User: The target is a bacterial HIT domain-containing protein: MKHPSQIEGCGVCRIASGEAEIEGGAIYEDDLWLIWHAPAPYGVAGWMTILSHRHTPGIAHFNDHEAARLGPDLRHFEKVLEEVSGALRIYTVSMNESSPHFHLHMVPKYETMAQDARFYAVFGLQAAAQRGEIQVDPAEVARITEAYRNALAANPPPRH
The starting design is a 64-residue minibinder: SSPFSYRGVAQDPSFLAFFGPDLTPEEREELLREVDKLDPGMDDIYFLSHVIHFVQRKRRERAQ

Backbone model:
């Protein structure tokens, strides 16, 4: 969704405005947030990204509306993701250095993951897939993505 | 005050001490070559994914 704060040269702005294509399309969008899946080849099924439409460097700079919505909305997004993916837990990471536009990753951790992919090592799986060393079944990614899209459409975060 | 870059991060002694303390000088040069091929505007977590994966790969190679 376009927003007056968005700038050229910001990759997150280009995704938010629709200028950059999202592989597989947007999963969820409302007045504050856009959610999509990490690109193929996949290292972790259900690895989702959330951005704010407003170009802002991080949570400390949220307006009152964003600040009030973040906790309840993120809790809802992670709960639904856990349900549709079967993840043991969701790792939540926000790093906005190269693009100072708020975005956040929800990375599922599965009980079936190998010992050497535990903890911080789970984040290395995306690069392993990009190098062709591992292959998460694209059908499993599609299943989780469609289930997540449908579940959020049927039960969006409560408005307050 | 140098502008932020992933190449600059990958050369930072504090970063290397944290993520790859066991990398040899030759492996550090290999890491830089791999980083130079990455999209300089890629998401920070994907950059970190490549570093984590590179270090794990080198540890596996040494264990063989």
């Amino acid at each position: 969704m376009k927003h007056p704060s968005q700038i050229e040269g910001c990759g997150v702005c280009r995704i938010a405005s629709g200028e950059a294509e999202i592989e597989g399309g947007a999963i969820y969008e409302d007045d504050l947030w856009l959610i999509w899946h990490a690109p193929a080849p996949y290292g972790v099924a259900g690895w989702m990204t959330i951005l704010s439409h407003r170009h802002t460097p991080g949570i400390a700079h949220f307006n009152d509306h964003e600040a009030a919505r973040l906790g309840p909305d993120l809790r809802h997004f992670e709960k639904v993701l856990e349900e549709v993916s079967g993840a043991l837990r969701i790792y939540t990471v926000s790093m906005n250095e190269s693009s100072p536009h708020f975005h956040l990753h929800m990375v599922p951790k599965y009980e079936t993951m190998a010992q050497d992919a535990r903890f911080y090592a789970v984040f290395g799986l995306q690069a392993a897939a990009q190098r062709g060393e591992i292959q998460v079944d694209p059908a499993e990614v599609a299943r989780i993505t469609e289930a997540y899209r449908n579940a959020l459409a049927a039960n969006p975060p409560p408005r307050h | 005050s140098s502008p932020f870059s992933y190449r600059g991060v990958a050369q930072d002694p504090s970063f290397l001490a944290f993520f790859g303390p066991d990398l040899t000088p030759e492996e550090r040069e290999e890491l830089l070559r791999e980083v130079d091929k990455l999209d300089p505007g890629m998401d920070d977590i994907y950059f970190l994914s490549h570093v984590i994966h590179f270090v794990q790969r080198k540890r596996r190679e040494r264990a063989q």

Model: Every structure and binding change discussed here comes from a computed prediction for that variant, not from a measurement.

User: Binder Leu48 rests against target Met95, and binder Ser49 hydrogen-bonds to the target backbone at Phe123 and Ala127. If we swap in Leu48Gly/Ser49Thr, does the binder hold on any differently?

Model: Yes, it is predicted to lose hold. Gly48 has no lasting contact, and Thr49 sits against target Phe123 and Gly124 without serine's hydrogen bonds. Either loss could be responsible. The starting design remains the best so far.

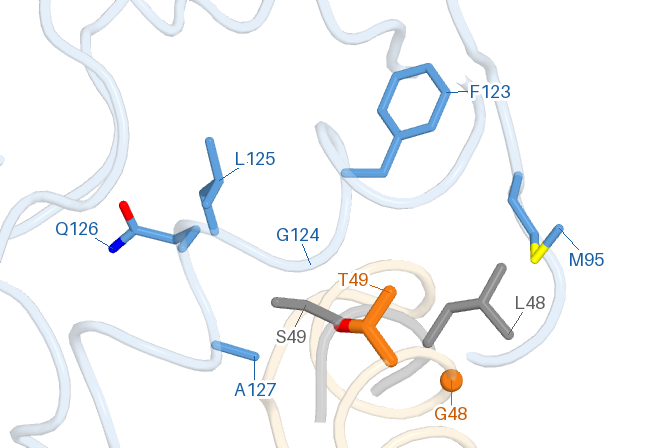
Leu48Gly/Ser49Thr, with old side chains in gray, new ones in orange and target residues, including Met95, Phe123 and Ala127, in blue. These views use one predicted model apiece and draw its polar contacts as dashes; only those that persist from model to model count as bonds in the text.

User: Ser49Trp/Arg57Asn replaces that serine and a binder arginine lying near the like-charged target Arg131. Would this variant lose grip?

Model: Yes, its predicted grip loosens. Trp49 lies against target Tyr120, Ala121, Phe123 and Gly124, while Asn57 makes no stable contact. The backbone bonds disappear, and binder Ile45 and Tyr46 lose target Trp47 and Pro39, respectively, suggesting that the large ring shifts the helix.

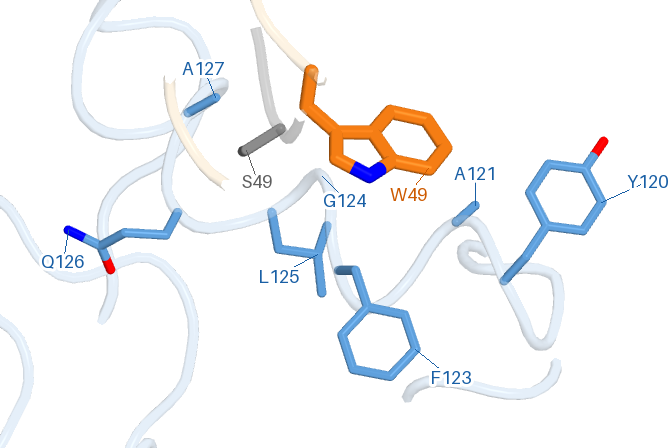
Ser49Trp beside target Tyr120, Ala121 and Phe123 through Ala127.

User: Binder Met42 grazes target Ser98, and binder Gln56 hydrogen-bonds to the backbone of target Asp116. Good or bad for binding: Met42Asn/Gln56Tyr?

Model: Very bad, according to the prediction. No reliable bound arrangement emerges, so the new contacts are unknown. Losing the glutamine's hydrogen bond may contribute, but the two mutations cannot be separated.

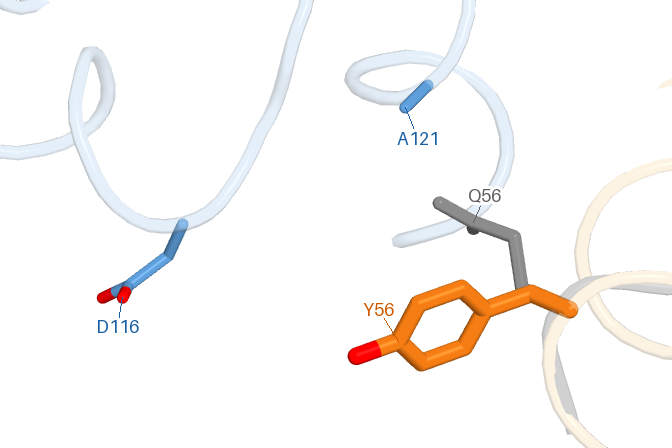
Gln56Tyr with target Asp116 and Ala121.

User: Ser49Tyr/Arg59Ile changes the binder's backbone-bonding serine and an arginine that just brushes target Tyr120. Good idea or bad idea?

Model: Bad idea; predicted binding drops. Tyr49 hydrogen-bonds to the backbone of target Tyr120 and leans on Tyr120, Phe123 and Gly124, while Ile59 has no lasting partner. As with tryptophan, the binder loses contacts at target Trp47 and Pro39, so the ring's new interactions probably come at its neighbors' expense.

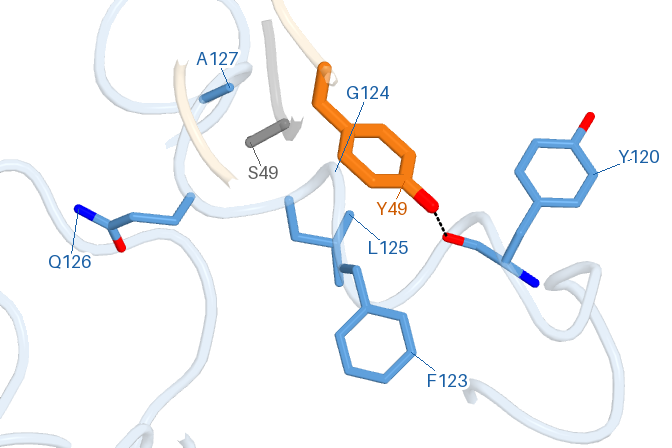
Ser49Tyr beside target Tyr120, Phe123 and Gly124.

User: Binder Asp44 touches target Met95 and hydrogen-bonds to the Glu97 and Ser98 backbone and the Ser98 side chain. Binder Gln56 bonds to target Asp116. Would ordering Asp44Glu/Gln56Phe give me a better binder?

Model: No, a much worse one is predicted. Glu44 keeps those bonds and adds others to target Ser99 and His103. Phe56 trades the Asp116 bond for packing against target Tyr120 and Ala121. Both variants with a ring at binder position 56 fare badly, which casts suspicion there, though neither isolates it.

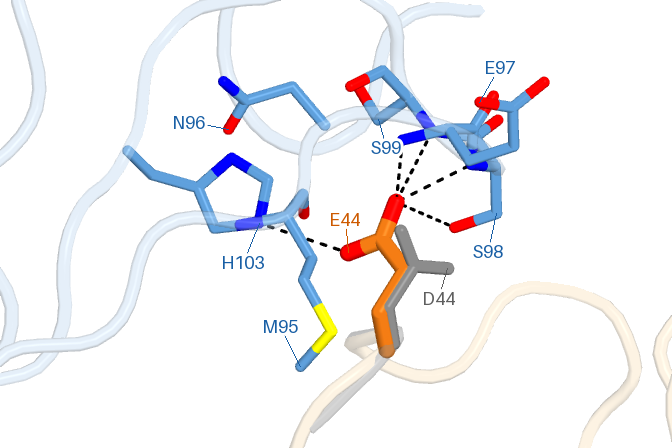
Asp44Glu with target Met95 through Ser99 and His103.

User: Consider Ile52Leu/Arg59Tyr. Binder Ile52 packs against target Tyr120 and Gly124, and binder Arg59 skims that same tyrosine. Does the variant raise, lower or preserve binding?

Model: It lowers predicted binding. Leu52 keeps target Tyr120 but loses Gly124, and Tyr59 finds no regular contact. Isoleucine branches closer to the backbone and may fit this surface better, although the second mutation could also matter.

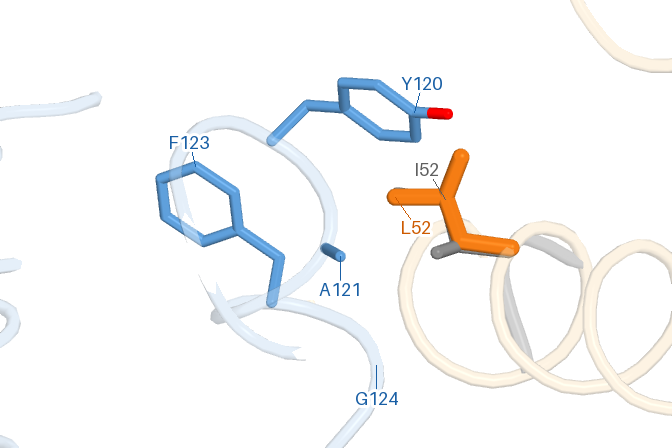
Ile52Leu near target Tyr120, Ala121, Phe123 and Gly124.

User: If we swap in Ser49Leu alone, replacing the serine bonded to target Phe123 and Ala127, does the hold change?

Model: Yes, the modelled hold weakens greatly, and the binder cannot be placed with confidence. This isolates position 49. Serine's small hydroxyl probably lets the helix approach the target backbone and bond to it, which leucine cannot do.

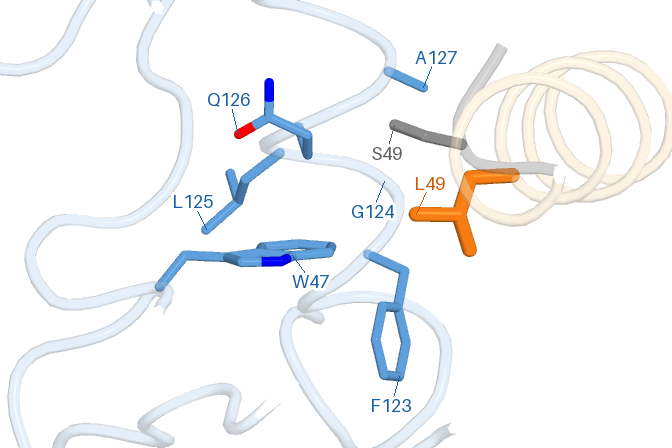
Ser49Leu with target Trp47 and Phe123 through Ala127.

User: Binder His53 contacts target Gly124, Ala127, Ala128 and Arg131, and hydrogen-bonds to Glu133. If His53Asn were made, would it lose grip?

Model: No, its grip is predicted to tighten. Asn53 keeps only target Ala127 and the Glu133 bond, but binder Arg57 now forms a salt bridge with Glu133 too. The smaller amide may leave room for that charge pair. His53Asn is carried forward as the best design so far.

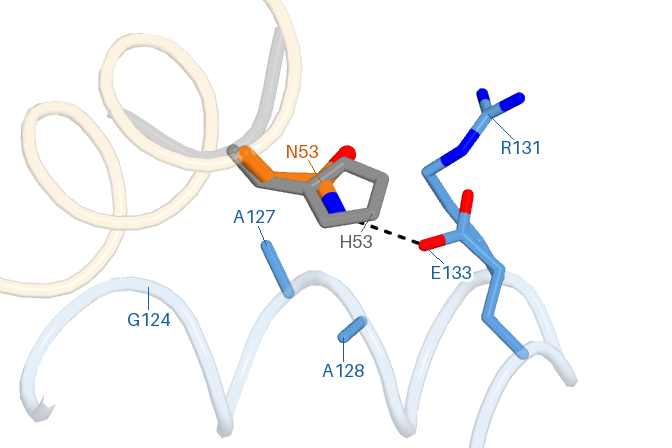
His53Asn among target Gly124, Ala127, Ala128, Arg131 and Glu133.

User: In that design, binder Tyr6 touches and hydrogen-bonds to target Ser98, while binder Asp44 bonds to target Glu97 and Ser98. Good or bad: Tyr6Trp/Asp44Asn?

Model: Bad for predicted binding. Trp6 still touches target Ser98 but loses the hydrogen bond, while Asn44 keeps aspartate's contacts. The cost may be that missing bond, or a neutral amide accepting backbone hydrogen bonds less strongly than a carboxylate.

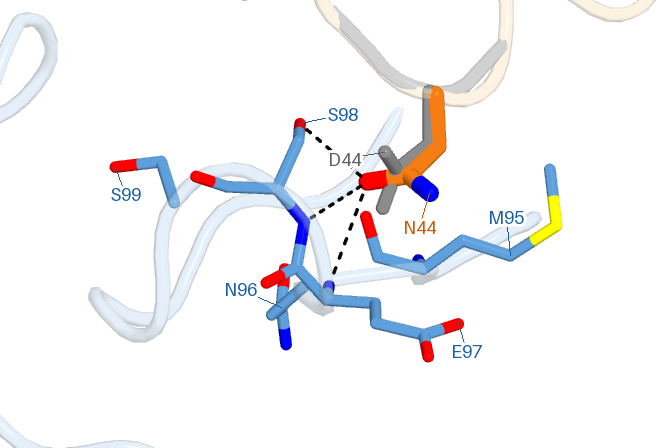
Asp44Asn beside target Met95 through Ser99.

User: Binder Arg57 now pairs with target Glu133, and binder Ser49 still bonds to the target backbone. Ser49Thr/Arg57Ile: good idea or bad idea?

Model: Bad idea; computed binding drops sharply, leaving no trustworthy picture of the complex. Isoleucine cannot form the salt bridge, and threonine's extra methyl may crowd the serine's site. Their shares of the damage are unclear.

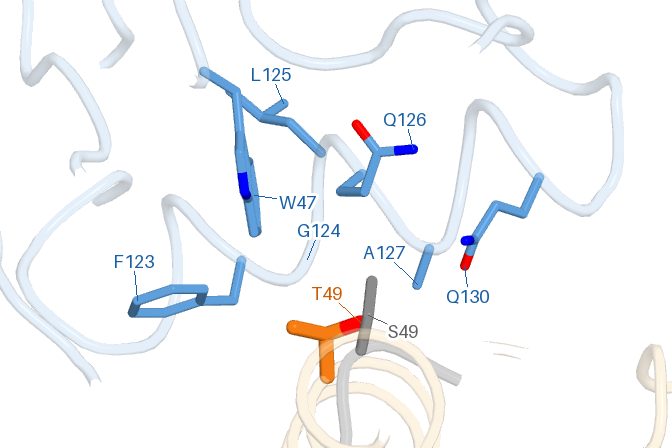
Ser49Thr with target Trp47, Phe123, Ala127 and Gln130.

User: Phe4Leu/Ser49Lys changes the same serine plus a binder phenylalanine resting on target Glu97 and Ser98. Would ordering it give me a better binder?

Model: No, expect a far worse one. Its placement is too uncertain to read contacts from. A long, charged lysine plausibly fits poorly where serine nestles against the target backbone, though this pair alone cannot assign blame.

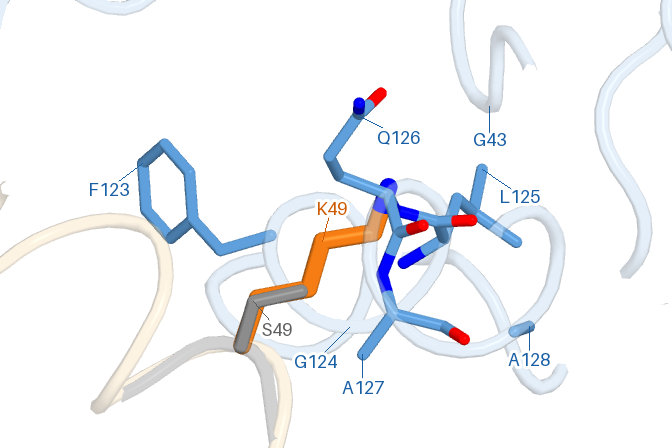
Ser49Lys, laid onto the earlier design's pose, near target Gly43 and Phe123 through Ala128.

User: Consider Ile45Phe/Ser49Ile. Binder Ile45 sits among target Trp47, Met95, His105 and Phe123, one turn from the backbone-bonding serine. Is binding raised, lowered or preserved?

Model: Greatly lowered in the prediction, with no dependable binding position. Phenylalanine may overfill the pocket, but losing the serine's hydroxyl could be enough by itself.

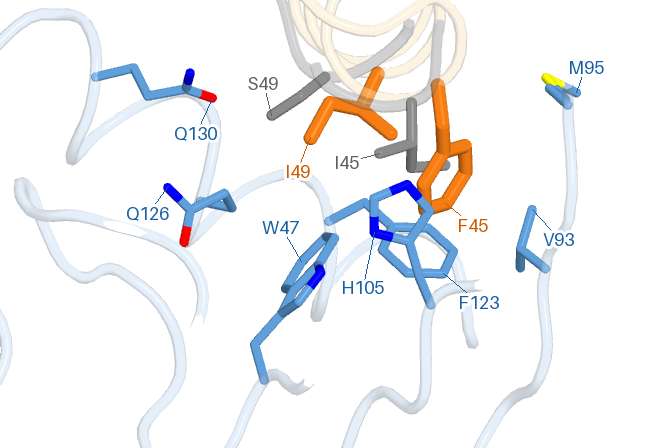
Ile45Phe/Ser49Ile with target Trp47, Val93, Met95, His105 and Phe123.

User: Binder Tyr6 bonds to and leans on target Ser98, and binder His50 touches target Ala127. If we swap in Tyr6His/His50Asn, does the binder hold on differently?

Model: Yes, it is predicted to hold on better. His6 keeps the hydrogen bond to target Ser98, and Asn50 still meets target Ala127. Smaller polar side chains may fit more easily, but no new contact explains the gain or singles out either mutation. Both join His53Asn in the best design so far.

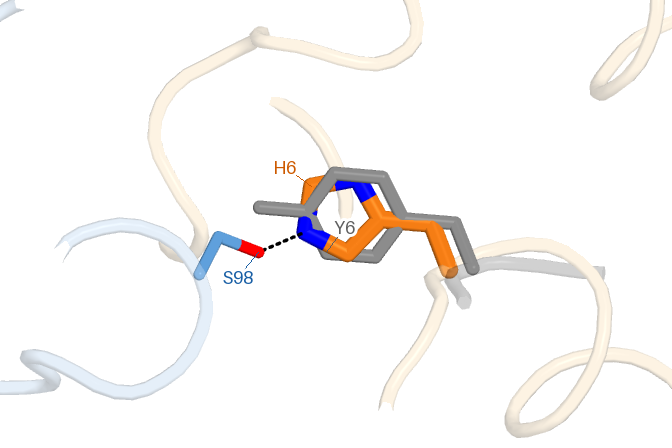
Tyr6His beside target Ser98.

User: Binder Asp43 hydrogen-bonds to target His103 and His105. If Asp43Gln were made, would it lose grip?

Model: Yes, its modelled grip loosens a great deal. Gln43 bonds to target His105 but merely rests against His103. A short, negatively charged carboxylate seems better suited to bridging both histidines than a longer, neutral amide.

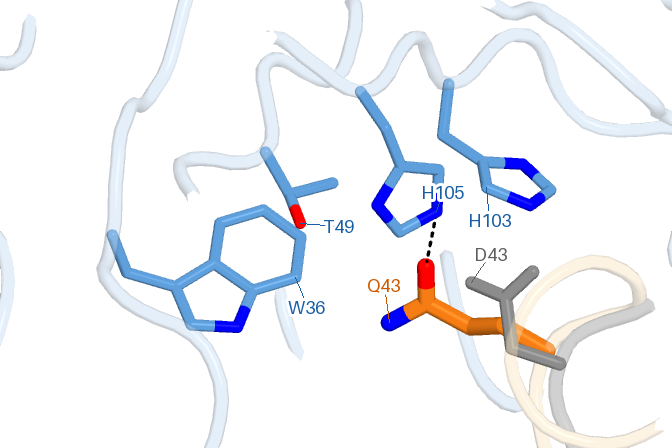
Asp43Gln with target Trp36, Thr49, His103 and His105.

User: Binder Ser14 has no consistent contact with the target. Good or bad for binding: Ser14Phe?

Model: Neither, as predicted binding is about the same. Phe14, in the binder's second helix, also fails to engage the target, which probably explains the indifference. The mutation is not kept.

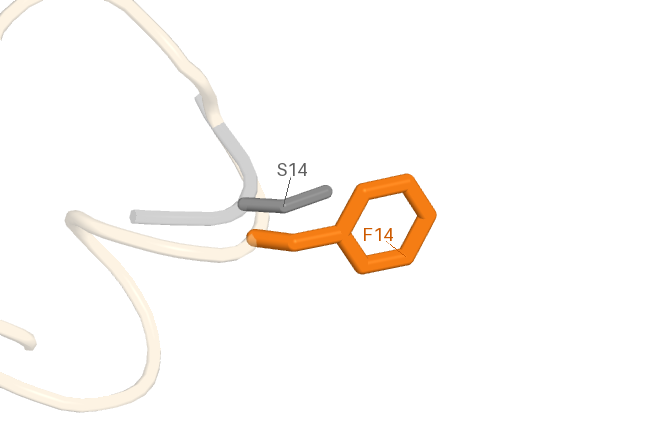
Ser14Phe, with no target residue close enough to draw.

User: Phe4Leu/Ser14Phe combines that mutation with replacing the binder ring that lies on target Glu97 and Ser98. Good idea or bad idea?

Model: Neither, really; computed binding holds steady, and neither mutation is adopted. Leu4 only brushes target Glu97, and Phe14 stays uninvolved. The ring at position 4 appears dispensable, pointing to lysine as the likely problem in Phe4Leu/Ser49Lys.

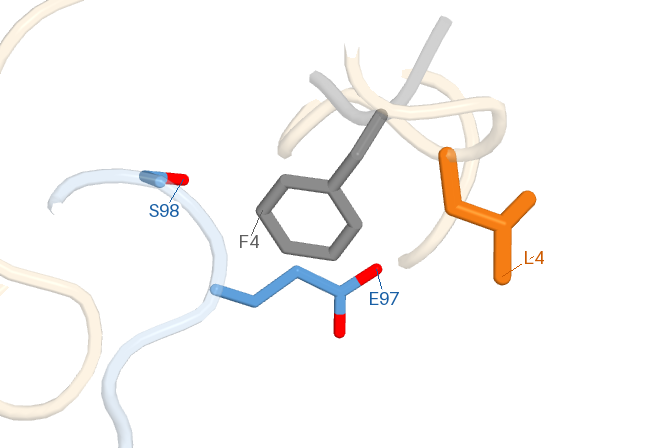
Phe4Leu beside target Glu97 and Ser98.

User: Glu26, in the binder's third helix, has no regular target partner. Would ordering Glu26Ala give me a better binder?

Model: No, an equivalent one is predicted. Ala26 has no partner either, so the charge here seems to matter little to the interface. Glu26 stays.

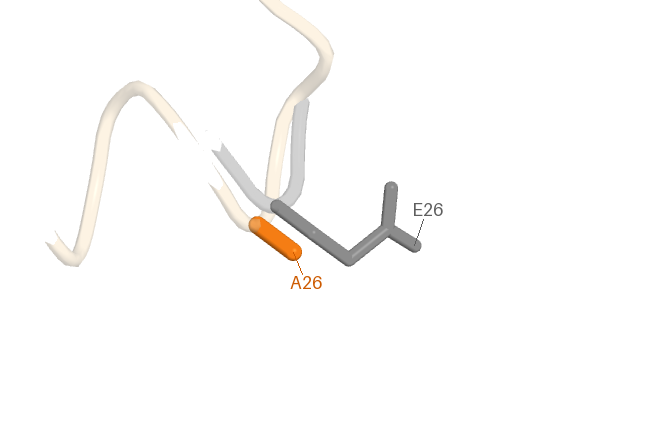
Glu26Ala, with no target residue within drawing range.

User: Consider Phe4Leu/Ala17Gly. Binder Phe4 contacts target Glu97 and Ser98, while binder Ala17 makes no sustained contact. Does this raise, lower or preserve binding?

Model: It preserves predicted binding. Leu4 lightly touches both target residues, and Gly17 remains off the interface. Glycine can destabilize a helix, but no clear cost shows here. The best design so far is unchanged.

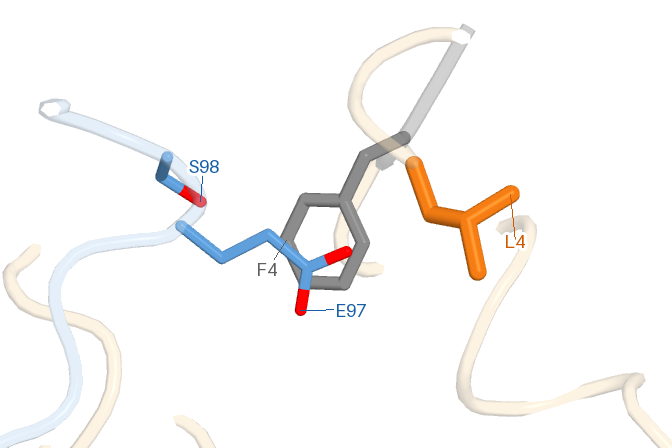
Phe4Leu with target Glu97 and Ser98.

User: Ser2, in the binder's opening loop, has no persistent target contact. If we swap in Ser2Asp, does the hold change?

Model: Not really; the predicted hold is much as before. Asp2 finds no partner, and the loss of packing between binder Phe4 and target Ser98, and binder Asp44 and target Glu97, seems tolerable. Ser2 stays.

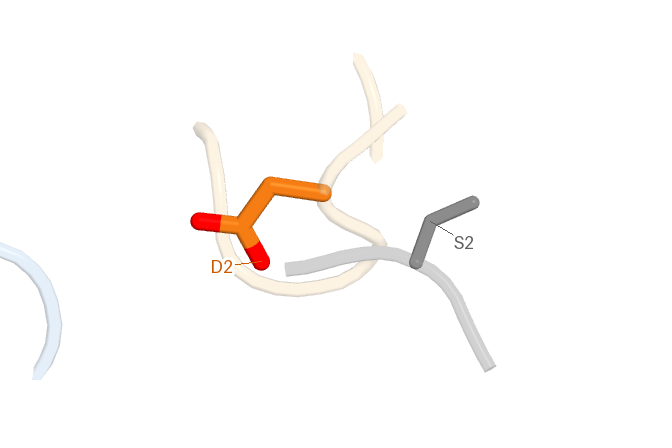
Ser2Asp, with no target residue near enough to show.

User: Which design is best overall?

Model: The one carrying Tyr6His/His50Asn/His53Asn, which has a confidently modelled interface and is predicted to bind far better than the start: SSPFSHRGVAQDPSFLAFFGPDLTPEEREELLREVDKLDPGMDDIYFLSNVINFVQRKRRERAQ

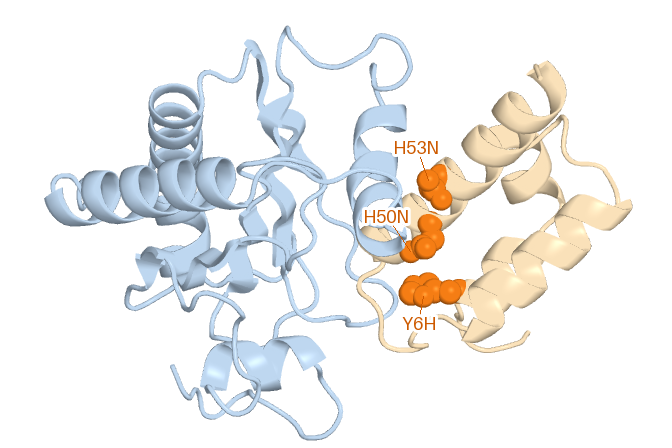
The whole final complex, with the target pale blue, the binder pale orange and the side chains changed by Tyr6His/His50Asn/His53Asn as orange spheres.

User: What does this target want from a binder?

Model: The predictions favor compact polar side chains around a hydrophobic patch, mostly on the binder's fourth helix and the loop before it. Single mutations give the clearest evidence: binder Asp43 bridges target His103 and His105, binder Ser49 bonds to the target backbone at Phe123 and Ala127, and binder Asn53 bonds to target Glu133. In the final design, binder Arg57 and Arg60 both form salt bridges with that glutamate.

The binder's Ile45, Tyr46 and Ile52 supply packing against a target surface that includes Trp47, His105, Tyr120 and Phe123. Paired mutations, which are less conclusive, support keeping both isoleucines, along with binder Asp44 and His6 for hydrogen bonds around target Ser98, binder Asn50 against target Ala127, and binder Gln56 for the backbone of target Asp116.

Binder positions 2, 4, 14, 17 and 26 tolerate the mutations tried but gain nothing. The predictions argue against replacing Ser49, exchanging Asp43 for a longer neutral side chain, or trading backbone hydrogen bonds for bulky rings, even when those rings touch more of the target.